Researcher: A lone tryptophan lies among the leucines and charged side chains of this site on MraZ, a bacterial transcriptional regulator. The binder is a 70-residue minibinder that meets it with two helices.

The target sequence is: MFVGTFEHSLDDKGRVVLPSTFRSYVADRGFLSKLDGCLGLWTPEEFETVASLLRDRVREGQVSSDALRVFAADAAEVRPDSQGRISIPQRLRDFAGFERDLIVNGRLDRIEIWSVDRWNDVATTADQNLADAVVDLGI

The starting binder is: SNGESFSENLRELLRVIYEIELKQLKGLKDLAEAILENAEKAGDKEAAAKYRALARNLQQVIEETEREIQ

Predicted complex (target, then binder):
Amino acid sequence: MFVGTFEHSLDDKGRVVLPSTFRSYVADRGFLSKLDGCLGLWTPEEFETVASLLRDRVREGQVSSDALRVFAADAAEVRPDSQGRISIPQRLRDFAGFERDLIVNGRLDRIEIWSVDRWNDVATTADQNLADAVVDLGI
Amino acid sequence: SNGESFSENLRELLRVIYEIELKQLKGLKDLAEAILENAEKAGDKEAAAKYRALARNLQQVIEETEREIQ
């Protein structure tokens, strides 16, 4: 379960260090996907959970097969290095409008990665309320 | 157009993601309410106030997420 908001930076090679509290969950590998104005970073299990539900919805005629392809085809597998950094492909950095300064934000089942500018446009007190709730619940 | 189709596909994807998130949020709120009930039974007024406020805050997050799905 991912919670908390952290400010980090892209390096010259398009890498960002993951917050230490998130690293163990994606230590072997993770999946980057396009979301609304940002990137999602998923564990393999959580990525498969979303993909499986999308496949079920496609089979039931509720979701287009193209929505599943957008999620899966545009995804990138990433493997953190020994310093906990992930390399973000240029196409995903361009999509999310990344410059130097990034926000890495926990959203329960996923990590979200935002440009600081886009984050400042969308952030609410709900993000802090959620982080505080998880701490207070001891989970 | 291609731009509208991508936006529609992204919206469909986000609804699925938000439905999963809502389930988790409702589970967290249910946990907070169970802890609140136990605190009330024990007469622990400080814990009861804490977990009552927490359940209210989680309800606000749930309502924001439901609006995003609409």

How should I read the comparisons?

Modeller: Every gain, loss or tie is a computed estimate rather than a measurement, and so is every structure.

Researcher: The first trial makes the binder mutations L13V and A53R. How does it do?

Modeller: It scores above the start and becomes the running best. On the first helix, V13 keeps the leucine's contacts with target L54 and F71 and adds A67. Position 53, on the second helix, has no lasting target contact before or after. The smaller side chain may suit this nonpolar patch, but the two mutations cannot be credited separately.

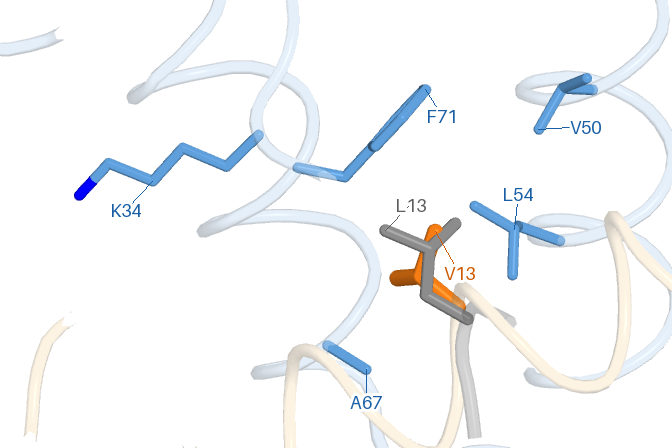
L13V near target L54, A67 and F71, with the old side chain gray, the new one orange and target residues blue. Here and below, any dashes link polar atoms that lie close in one sampled model; only those that persist from model to model count as bonds in the text.

Researcher: What about V16K with N57T?

Modeller: That pair is far inferior by the score. Binder V16 lies against target L53 and L54, and binder N57 against target N129. The variant cannot be placed reliably on the target, so its contacts are unknown. Putting a charge against two leucines is a plausible cost, though N57T may contribute.

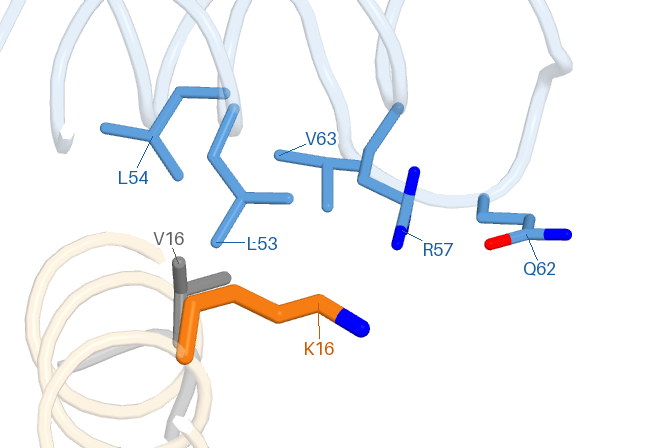
V16K with target L53, L54 and R57.

Researcher: And I20M with L58K?

Modeller: It scores far below the running best. M20 touches target V50 and L53, just as isoleucine does. K58 keeps the contact with target A133 and reaches L130, hydrogen bonding to its backbone, while binder L25 loses target L108. One hydrogen bond may be poor compensation for drawing a charge out of water into nonpolar surroundings.

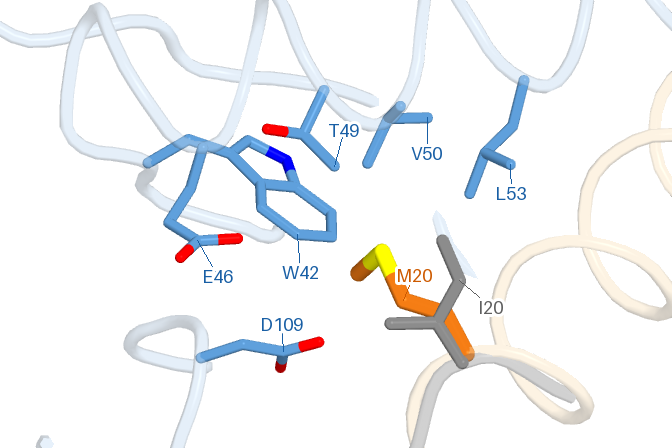
I20M with target W42, V50 and L53.

Researcher: How do K50H and E64N compare?

Modeller: They are about level with the running best and are not kept. H50 hydrogen bonds to target D136, which the lysine rests against. N64 retains the glutamate's hydrogen bond to target T124 but loses the packing there. Both positions stay polar and keep their partners, which may be why little changes.

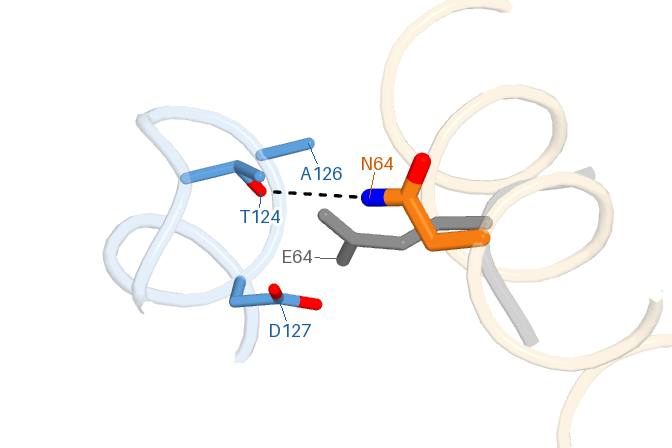
E64N with target T124, A126 and D127.

Researcher: What happens with E21K and I35L?

Modeller: The variant falls far below the running best. Binder E21 forms salt bridges with target R107 and R110. Lysine gives up both and sets a positive charge near R107. Binder residue 35 only grazes target L137 in either form, so charge reversal is the likelier cause, although hydrogen bonds from binder Y51 and E64 also disappear.

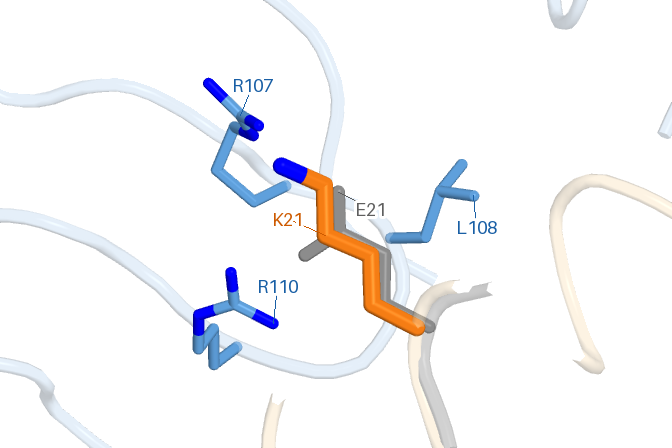
E21K with target R107, L108 and R110.

Researcher: What is the effect of E4R with L31F?

Modeller: The score hardly moves, and the running best stays as it is. Binder E4 has no lasting target contact, whereas arginine reaches target S64. F31 rests against target L137, as the leucine does. Elsewhere, binder N9 and Q60 gain hydrogen bonds to target S64 and N129, respectively. One nonpolar side chain may serve as well as the other at 31, but the contacts do not explain why the added bonds bring no gain.

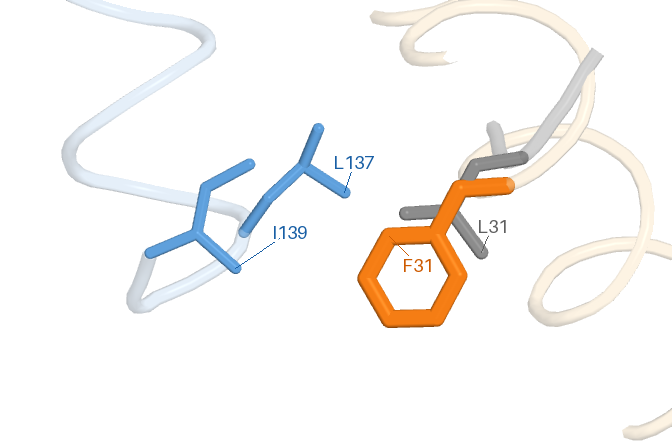
L31F with target L137 and I139.

Researcher: And L14M alone?

Modeller: It is superior by the score and is carried forward. Methionine meets the same target residues as leucine, L35 and D36. Nearby, binder N9 gains a hydrogen bond to target S64 and binder L10 reaches target V70, while binder V13 loses target L54. The gain belongs to this mutation, perhaps because a flexible, unbranched side chain lets the helix settle differently.

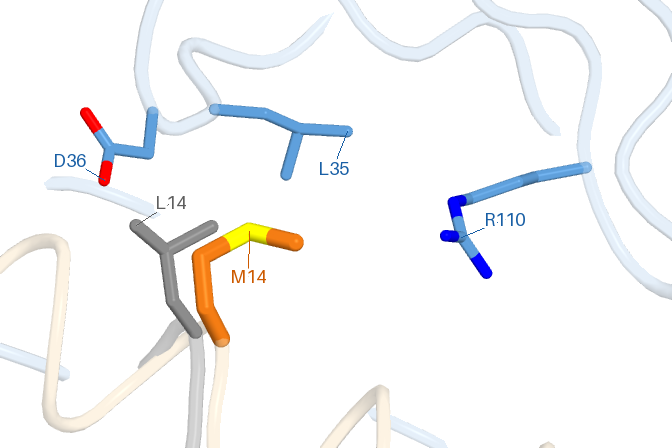
L14M with target L35, D36 and R110.

Researcher: Where does V16M with E21S land?

Modeller: Far below the running best. M16 keeps target L53 and L54 and adds V50 and R57. S21 hydrogen bonds to target R110, but both salt bridges are gone. A short neutral side chain probably cannot replace a carboxylate between two arginines, though the larger residue at 16 could carry its own cost.

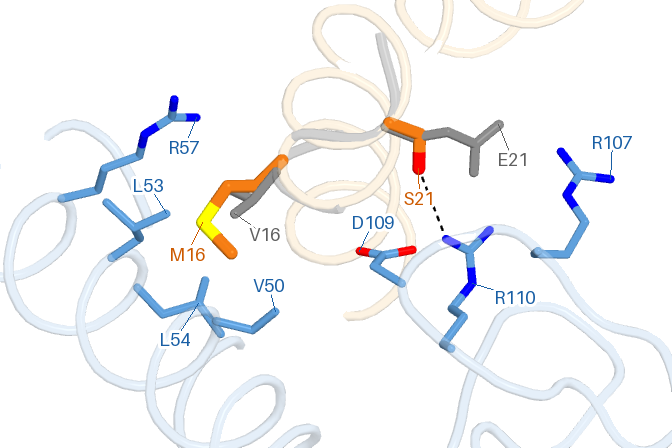
V16M and E21S with target L53, L54, R107 and R110.

Researcher: What do E21W and K50Y give?

Modeller: A design far inferior by the score. W21 lies against target R107, L108 and L130 and hydrogen bonds to the R107 backbone, in place of the glutamate's salt bridges. Y50 trades the lysine's salt bridge with target D136 for a hydrogen bond. Extra aromatic surface does not seem to repay the lost charge pairing.

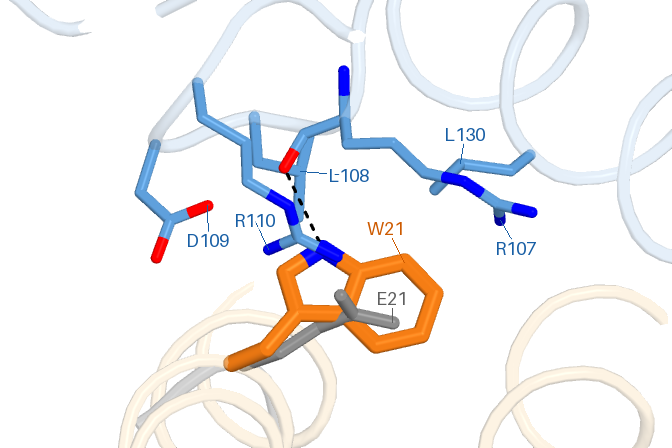
E21W with target R107, L108, R110 and L130.

Researcher: How about I35L with L54A?

Modeller: This trial scores above the running best, and both mutations stay. Binder A54 still touches target A133 and L137, and binder L35, like the isoleucine, only brushes L137. The salt bridge to target D136 passes from binder K50 to binder R53. Binder Q60 and V61 pick up target N129, while binder L28 and L31 leave target L137. A smaller residue at 54 may let the second helix sit better, but no variant tests it alone.

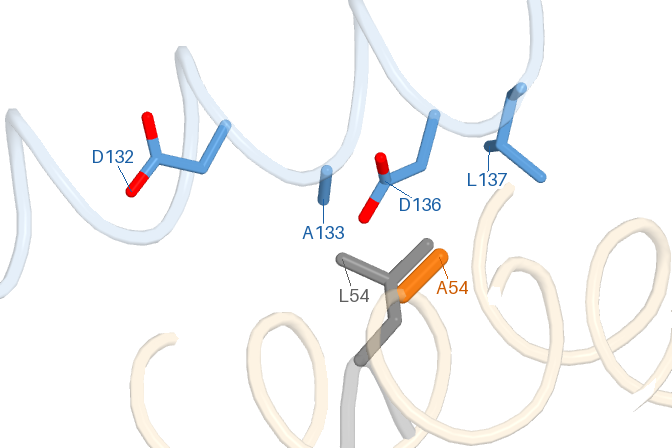
L54A with target A133, D136 and L137.

Researcher: And A32M with L58R?

Modeller: By the score it is far inferior. M32 packs against target L137, which alanine scarcely reaches. R58 contacts target L130 instead of A133, and binder R53 loses its salt bridge to target D136. As with lysine, a long charged residue at 58 seems ill suited to this nonpolar spot, though each comes with a second mutation.

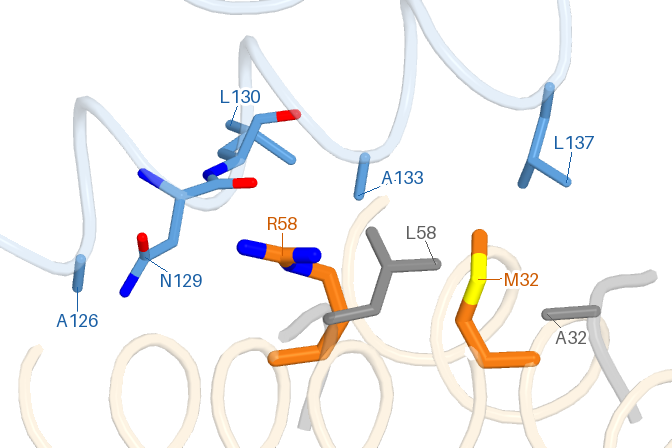
L58R and A32M with target L130, A133 and L137.

Researcher: How do Q24R and V61A fare?

Modeller: They score below the running best. R24 keeps the glutamine's contact with target L108 and adds a salt bridge to D109. Binder V61 sits against target A126, N129 and L130, whereas alanine holds none of them. The lost packing may outweigh the new charge pair.

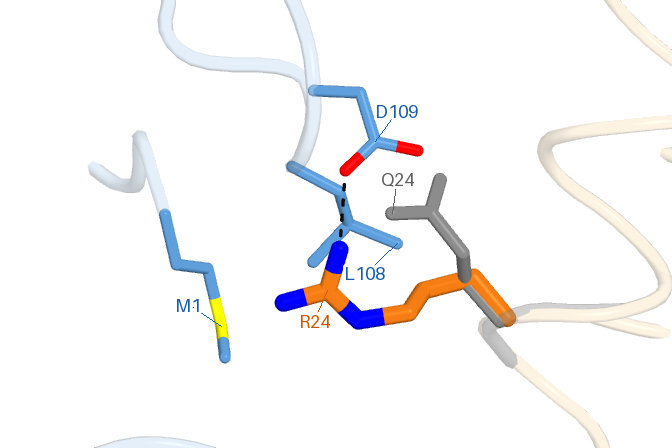
Q24R with target M1, L108 and D109.

Researcher: What about E12Q with Q60A?

Modeller: It is roughly a tie, so the running best stands. Q12 keeps the hydrogen bond to the backbone of target S64, adds one to its side chain, and touches V63 instead of A67. A60 gives up the hydrogen bond to target N129. Either the changes offset each other or neither matters much.

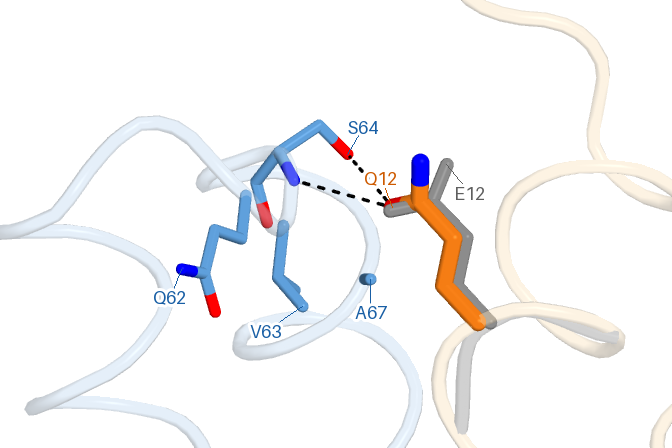
E12Q with target V63, S64 and A67.

Researcher: And Q24Y with A54Y?

Modeller: That variant scores far below the running best. Y24 keeps target L108 and adds M1. Y54 retains target A133 and L137, adds D132 and D136, and hydrogen bonds to D136. Meanwhile binder R53 loses its salt bridge and binder V61 loses target N129. The bulky ring may displace the second helix, although Q24Y could share the blame.

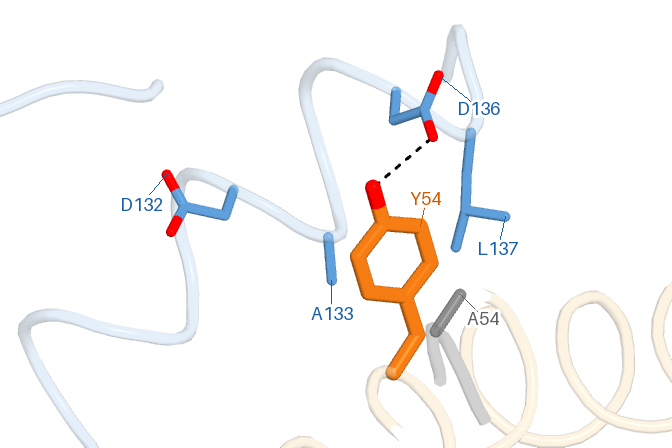
A54Y with target D132, A133, D136 and L137.

Researcher: What comes of N9H with E19W?

Modeller: The score is essentially unchanged, and neither is kept. H9 preserves the asparagine's hydrogen bond to target S64 and its contacts with D66 and A67, adding V70. W19 exchanges a salt bridge with target R57 for packing against target L53. That bridge appears replaceable, at least in this pairing.

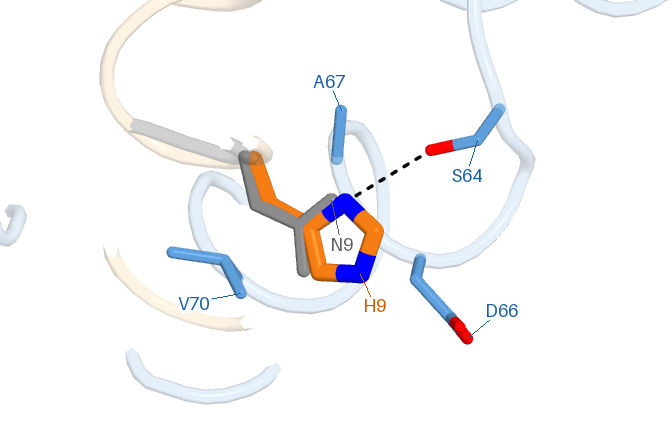
N9H with target S64, D66, A67 and V70.

Researcher: And I17F with Y51F?

Modeller: They score on a par with the running best, which stays. F17 keeps target W42 and V50, loses R110, and reaches target L35, L54 and F71. F51 touches target L137 as tyrosine does. Binder L10 loses target V70 and binder I20 loses target V50, which may cancel the benefit of the ring's wider reach.

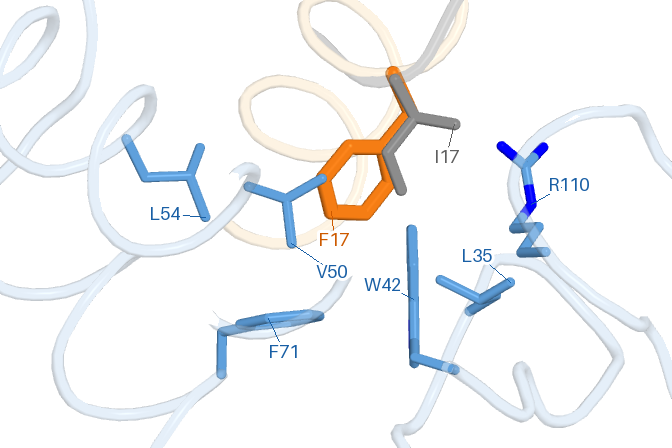
I17F with target L35, W42, V50, L54 and F71.

Researcher: Which design is best overall?

Modeller: The one carrying L13V, L14M, I35L, A53R and L54A. It scores far above the start, and its interface is predicted with confidence.

Its sequence is: SNGESFSENLREVMRVIYEIELKQLKGLKDLAEALLENAEKAGDKEAAAKYRRAARNLQQVIEETEREIQ

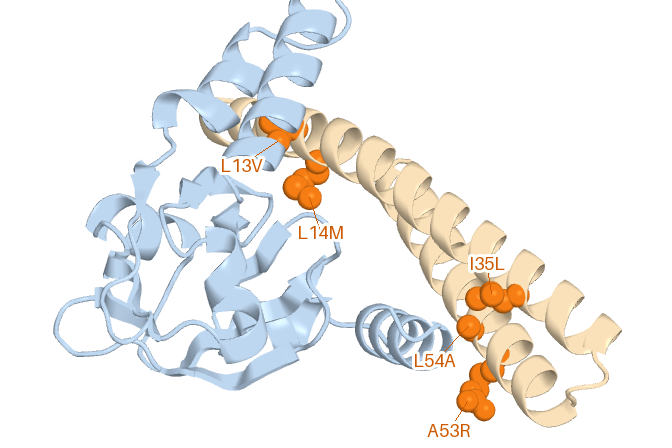
The whole final complex, with the target pale blue, the binder pale orange and the side chains that differ from the start as orange spheres.

Researcher: So what does this target want from a binder?

Modeller: The predictions favor a nonpolar face on the first helix, made of binder F6, L10, V13, M14, V16, I17 and I20. It covers target L35, W42, V50, L53, L54, V70, F71 and F95. Methionine is preferred to leucine at 14, and 17 appears to have room for a ring. Beside that face they favor glutamate at 21, paired with target R107 and R110. Every variant that replaces it scores far lower, though each carries another mutation.

On the second helix, they favor compact nonpolar residues, binder A54, L58 and V61, against the target helix running from A126 to L137, with a positive side chain near target D136. Binder positions 9, 12, 19, 60 and 64 look more tolerant. As far as paired mutations can show, the things to avoid are a positive charge at 16, 21 or 58, a bulky ring at 54, and trimming 61 to alanine. Added contacts alone do not promise stronger predicted binding.